Side-chain substitutions in an antibody Fv against a bacterial Smr domain

How does an antibody hold a surface that mixes acids, bases and exposed hydrocarbon? Charged groups give up water reluctantly, while nonpolar groups need a partner of matching shape. That is the problem posed by our target, a bacterial Smr domain-containing protein, at a site built from helices and loops. The structures are computed, and every effect comes from comparing predicted interfaces, with nothing measured.

The target sequence is: MKLKLNVYPMIPDMDEKLAEIIQKAVDNRAKIVEIAYGEAADNVKKRILNFLRKKDICKLYSRLEKTDKGWGRIYVHFRWED

The starting Fv is: VH: EVQLVQSGAEVKKPGASVKVSCKASGYTFTEYLMYWVRQAPGQGLEWIGEINPEDGKTNFNEKFKSRATLTVDTSTSTAYLELSSLRSEDTAVYYCARLSIGSYWGQGTLVTVSS VL: DIQMTQSPSSLSASVGDRVTITCKASQNVNVFVAWFQQKPGKAPKGLIRSADSLESGVPSRFSGSGSGTDFTLTISSLQPEDFATYYCQQYRSLPLTFGQGTKVEIK

Predicted starting complex, target first:
């Protein structure tokens, strides 16, 4: 299962929406969450990364994959033992 | 609110098949896995398998893989468990459940297998 | 398969008691453990997910802790409606597996 959240250019209640998509991913044992910030300013990307670094959030995923070219995306990878 | 409503109790003979339905309401059916769990009388909970309603992909407990079929009908938001080649040890209450963003369980379906 | 072993299998307690139930996984399940309450003739009810996250509407006297292989459900002050059977479940690894249950009875 792969989930997607689009925050471009900026959504209201971004941290709440980030928490919801991460919890949905965990509850459904999703493999990847794609967070698309597109061409948003650097502070939007930094805010997403700061959220994902929170202790209660980072314990839930296995790694982050970031793209620095093209349409900005952060991929949150989860590891499940199938 | 979120509801999972299952079909009624079944009485079957050994070797028969049973098909249990689970109608979902109050949420977007295709966004969450549907789990199937059973409980024999006086016993604990046993995971049968799961289905992703979006693409129909399934995972099974190996114990049931040869006899169990999970399907969905997205037009009616209904999940189905079919268990074939029934044995007396398959006598149990069968539950559907959505264990994502909260915990929602069907009311259970008693399947009795007796000769 | 990951075995989930609960301790104790049953216990007797009085209203107001602090009750502790443990669950041990045979392999690392990270924080991916849920706790359920079940009363006779009823479907299970979710209490805790992700080891320590209380589900909506669950009284604050319930709490969970643990990571890796050792997990604990605690009821800080047992109430009459808490006499039930409790199950842990891991959901990191397929097949999903439950503990054998812990029955909490009136002393």

Numbering runs sequentially along each chain. Antibody residues carry VH or VL, and all others belong to the target. Each trial is compared with the parent sequence, the best design up to that point.

We begin with VH G102L, at a CDR-H3 glycine with no persistent target contact. Predicted binding is essentially unchanged. The leucine finds no partner either, and although VH Ile101 loses its packing on Lys24, this seems to cost little.

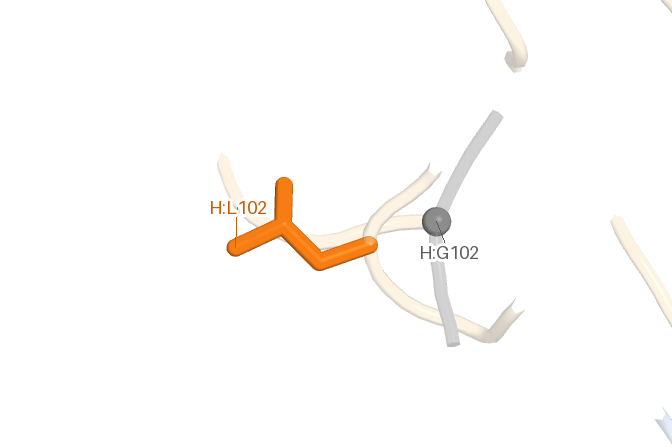
VH G102L, with the old side chain gray and the new one orange; target residues, blue in these close-ups, are too distant to appear here. Only one of the repeated predictions is pictured each time, with dashes for its possible hydrogen bonds; only those that persist from model to model count as bonds in the text.

The next trial pairs VH E31D/VL L94R. The glutamate forms a salt bridge with Lys24, while the CDR-L3 leucine lies against Arg29 and Asp82. Predicted binding is reduced. The aspartate keeps its bridge and the arginine gains one to Asp82, but it also sits beside Arg29, which loses its bridge to VH Glu50. Repulsion may contribute, though neither substitution is tested alone.

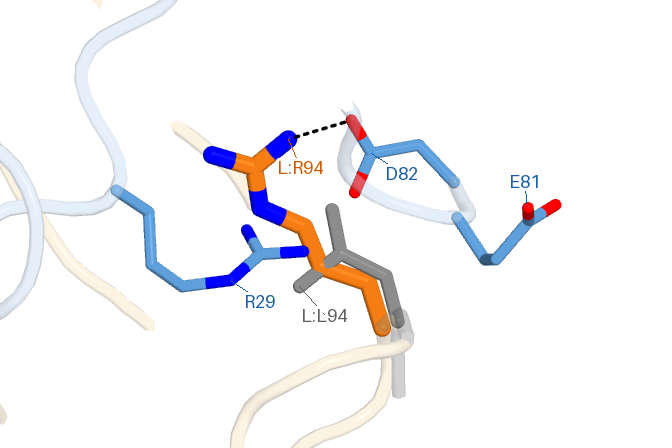
VL L94R with target Arg29, Glu81 and Asp82.

In VL F32W/R92H, the CDR-L1 phenylalanine rests on Val26, Leu60 and Trp80, and the CDR-L3 arginine pairs with Glu81 near Arg79. The calculation strongly disfavors the pair and cannot place the antibody reliably. Crowding by the larger ring or loss of the salt bridge could be responsible.

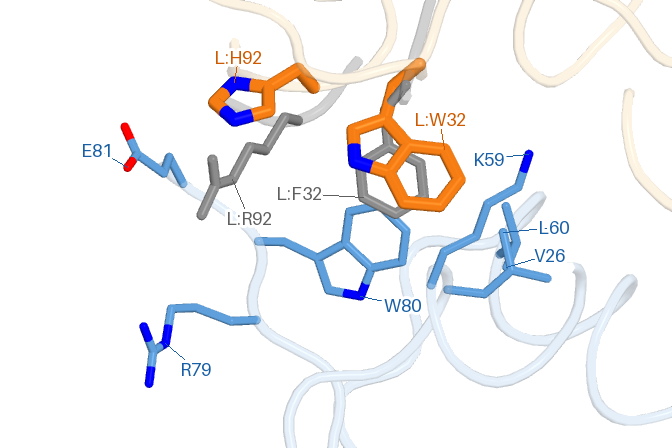
VL F32W/R92H with target Val26, Lys59, Leu60, Arg79, Trp80 and Glu81.

VL F32G removes that same ring from its nonpolar patch, with no other change. Predicted binding is sharply reduced, and no dependable complex emerges. Covering this patch is probably central to the interface.

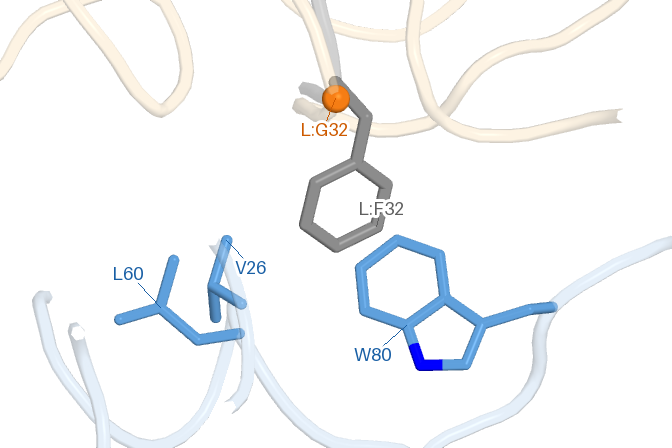
VL F32G with target Val26, Leu60 and Trp80.

VH L33W replaces a CDR-H1 leucine that touches Met1 and Asn28, with a backbone hydrogen bond to the latter. It is heavily disfavored by the calculation. The binding geometry becomes uncertain, perhaps because a rigid indole cannot fit here.

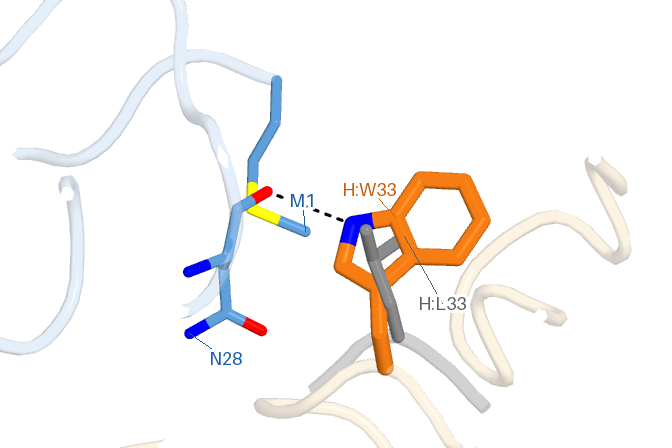
VH L33W with target Met1 and Asn28.

Now consider VL S93R, where the CDR-L3 serine hydrogen-bonds to the Glu81 backbone. Predicted binding is greatly reduced, leaving no trustworthy structure. Despite the acids nearby, a long cation seems a poor replacement for a small, close-fitting hydroxyl.

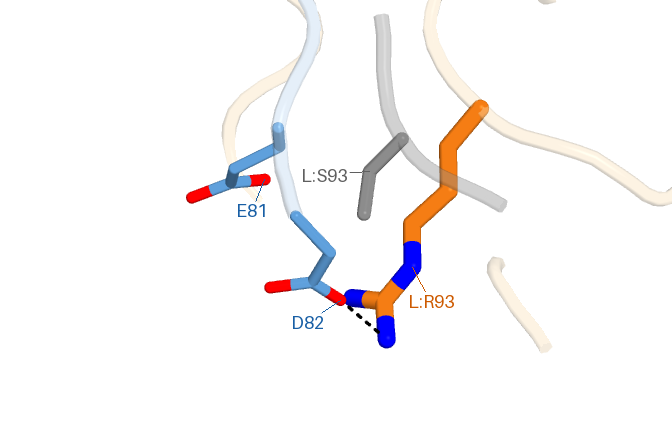
VL S93R with target Glu81 and Asp82.

VH I101V/VL S93V changes that serine together with a CDR-H3 isoleucine that packs against Lys24 and bonds through its backbone to Asp27. The calculation disfavors the combination. VH Val101 keeps those contacts and adds Glu20, but VL Val93 only grazes Trp80. The backbone bonds from VL Arg92 and VL Leu94 to Glu81 vanish, as does that from VH Leu33 to Asn28. The missing hydroxyl is a plausible cause, though the substitutions cannot be separated.

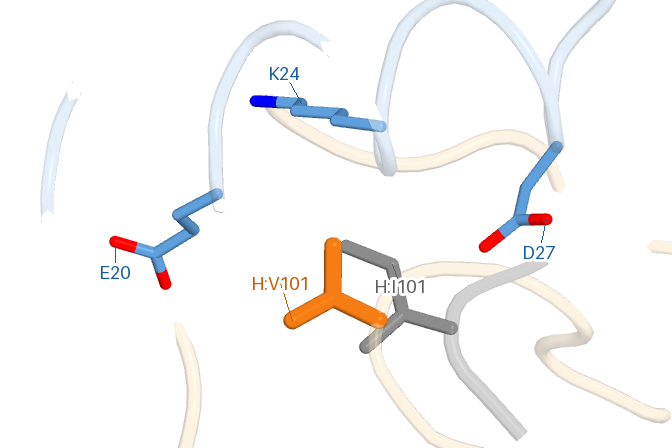
VH I101V with target Glu20, Lys24 and Asp27.

VH Y32W enlarges a CDR-H1 ring that lies against Lys24. Predicted binding is improved, and this becomes the parent sequence. Tryptophan keeps the contact while VH Ile101 relinquishes its own, so the broader ring may simply cover the lysine's hydrocarbon chain better.

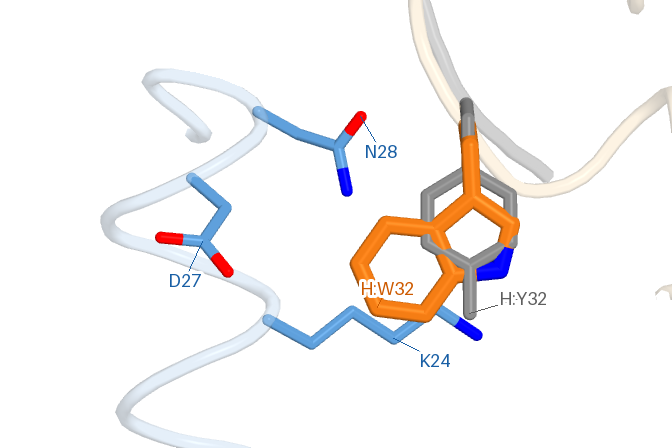
VH Y32W with target Lys24, Asp27 and Asn28.

VL R49Q takes us to the framework, where the arginine touches Gln23 and forms a salt bridge with Asp27. Here predicted binding is reduced. Glutamine, shorter and neutral, holds neither partner, which suggests that reach or charge matters.

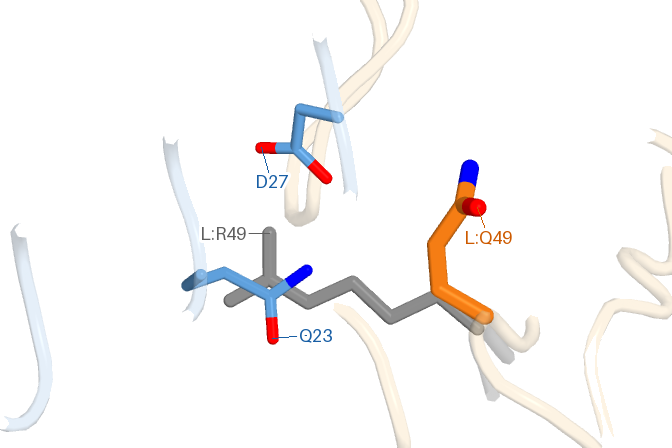
VL R49Q with target Gln23 and Asp27.

VL R49L replaces the same arginine with a hydrocarbon, and the calculation disfavors it strongly. Leucine merely brushes Gln23 and Asp27, and presumably suits these polar neighbors even less than glutamine does.

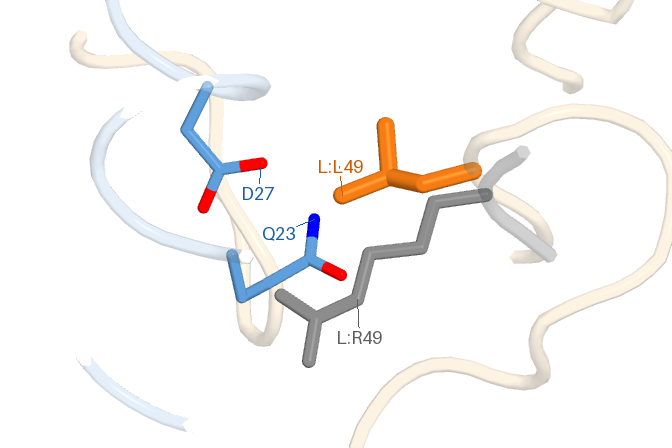
VL R49L with target Gln23 and Asp27.

Next comes VH S100R/VL F32T, involving the CDR-H3 serine against Asp27 and the phenylalanine on the nonpolar patch. Predicted binding is much reduced, with no reliable docking. Losing the ring could suffice, as it did with glycine, so the arginine's effect remains unknown.

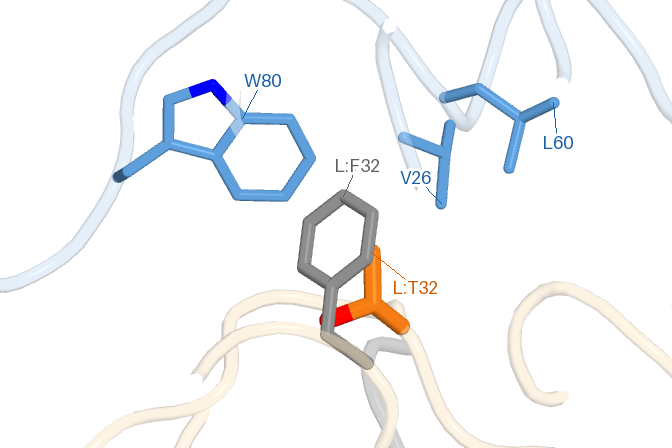
VL F32T with target Val26, Leu60 and Trp80.

VH S100H/VL F32W puts new rings at those same positions. The pair is strongly disfavored by the calculation, and its orientation on the target is unresolved. Either ring might be too bulky; this tryptophan has appeared only alongside another substitution.

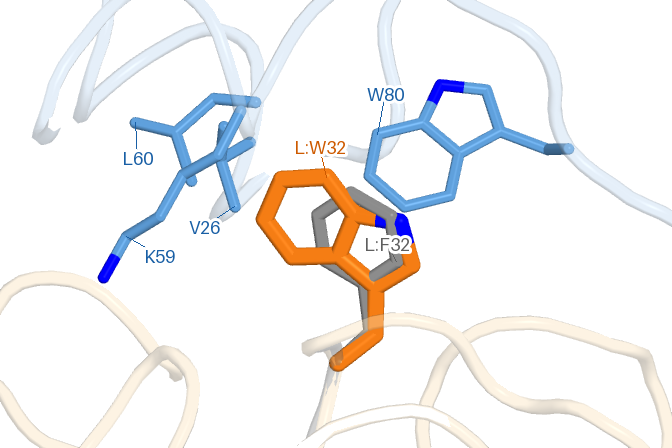
VL F32W, laid onto the earlier design's pose, with target Val26, Lys59, Leu60 and Trp80.

VL L94Y revisits the leucine that touches Asp82 and shares a backbone hydrogen bond with Glu81. Predicted binding is markedly reduced. Tyrosine adds a hydrogen bond to Arg29, yet the salt bridges from VH Glu50 to Arg29 and VL Arg49 to Asp27 both disappear. Its bulk may disturb the wider interface.

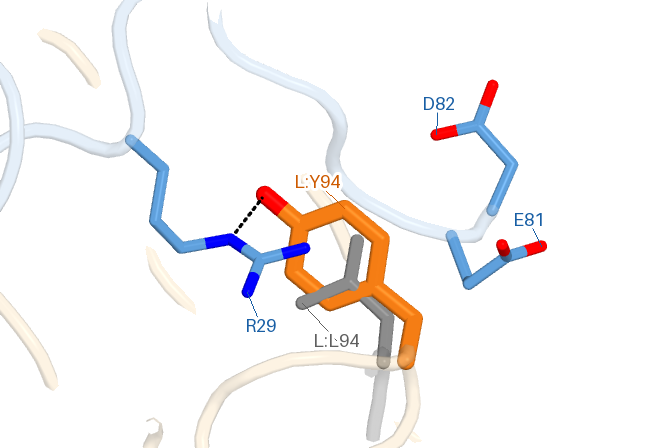
VL L94Y with target Arg29, Glu81 and Asp82.

In CDR-L2, VL S50N replaces a serine only loosely in touch with Gln23, Val26, Lys59 and Leu60. The calculation favors it, and it joins the parent sequence. The longer amide hydrogen-bonds to Gln23 and packs against Leu60, apparently outweighing the loss of the VL Arg49 bridge to Asp27.

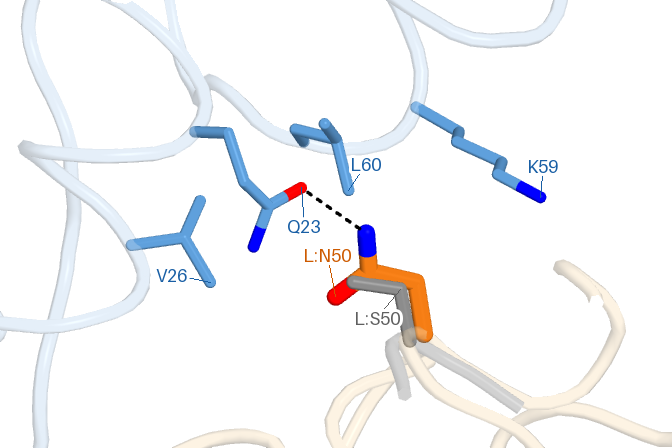
VL S50N with target Gln23, Val26, Lys59 and Leu60.

VL L94S shrinks the leucine, which in this parent lies against Arg29 and Asp82. Predicted binding is about the same, so leucine stays. Serine gives up the packing but preserves the backbone bond to Glu81, suggesting that the main chain does the useful work.

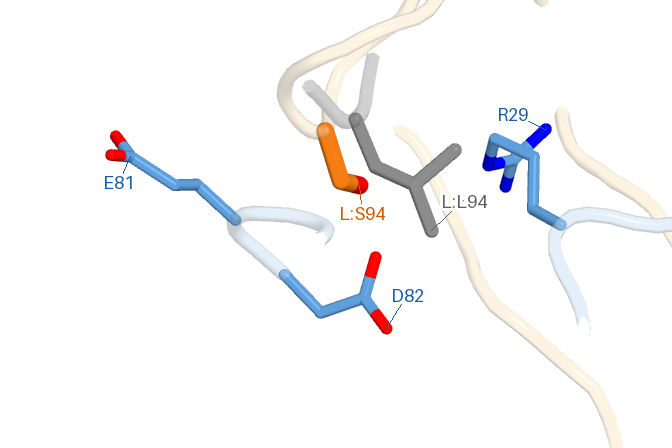
VL L94S with target Arg29, Glu81 and Asp82.

With VL S93D, we return to the serine bonded to the Glu81 backbone. The calculation disfavors this substitution. Aspartate still touches Glu81 but loses the hydrogen bond, plausibly because a carboxylate cannot donate one; it also puts acid beside acid.

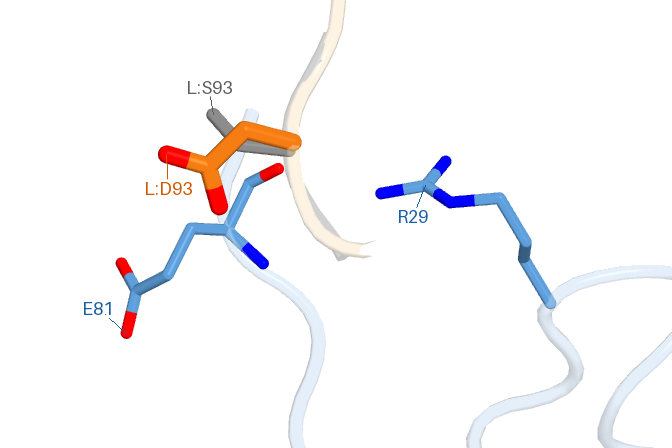
VL S93D with target Arg29 and Glu81.

VH L33K/VL N30K changes the leucine against Asn28 and a CDR-L1 asparagine with no regular partner. Predicted binding is improved, and both are kept. VH Lys33 retains the leucine's contacts with Asn28 and adds a hydrogen bond to its backbone, while VL Lys30 only skims Lys59 and Tyr61. Arg29 trades its bridge to VH Glu50 for bonds to the backbones of VL Tyr91 and VL Arg92. The new hydrogen bonds may explain the gain, but neither lysine can be credited alone.

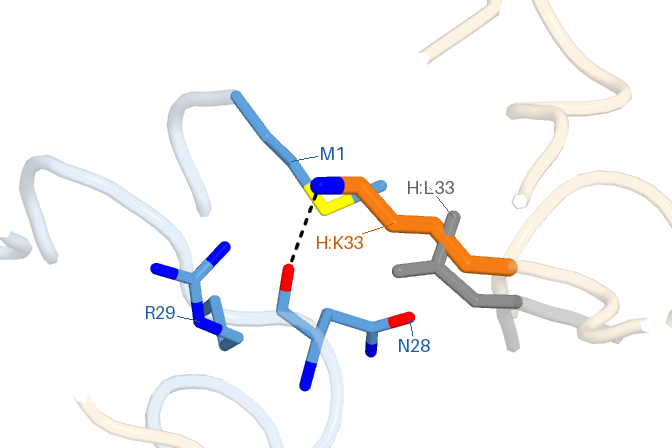
VH L33K with target Met1, Asn28 and Arg29.

The best design therefore carries VH Y32W/L33K and VL N30K/S50N. Its modelled interface is confident, and its predicted binding is greatly improved over the start.

Its sequence is: VH: EVQLVQSGAEVKKPGASVKVSCKASGYTFTEWKMYWVRQAPGQGLEWIGEINPEDGKTNFNEKFKSRATLTVDTSTSTAYLELSSLRSEDTAVYYCARLSIGSYWGQGTLVTVSS VL: DIQMTQSPSSLSASVGDRVTITCKASQNVKVFVAWFQQKPGKAPKGLIRNADSLESGVPSRFSGSGSGTDFTLTISSLQPEDFATYYCQQYRSLPLTFGQGTKVEIK

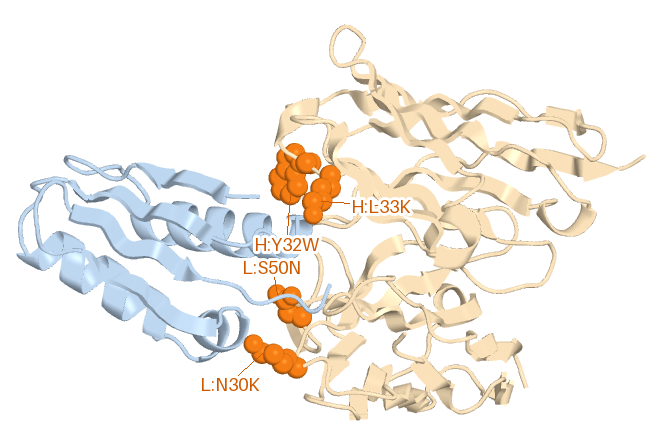
The final complex, with the target pale blue, the binder pale orange and the side chains that differ from the start as orange spheres.

So what does this target want? The predictions favor phenylalanine at VL 32 over the Val26, Leu60 and Trp80 patch, and a broad aromatic at VH 32 against Lys24. Around Gln23, they favor arginine at VL 49 and an amide at VL 50. Along Glu81, they favor serine at VL 93, with the neighboring backbone bonds intact and leucine or serine at VL 94. A flexible lysine at VH 33 suits Asn28, at least in company with VL Lys30. The final model also retains salt bridges from VH Glu31 to Lys24, VL Asp52 to Lys59 and VL Arg92 to Glu81, though their individual worth is untested.

The predictions argue against stripping the ring from VL 32, replacing the VL 93 hydroxyl, putting hydrocarbon at VL 49, or forcing large rings into VH 33 or VL 94, even when doing so brings a new hydrogen bond.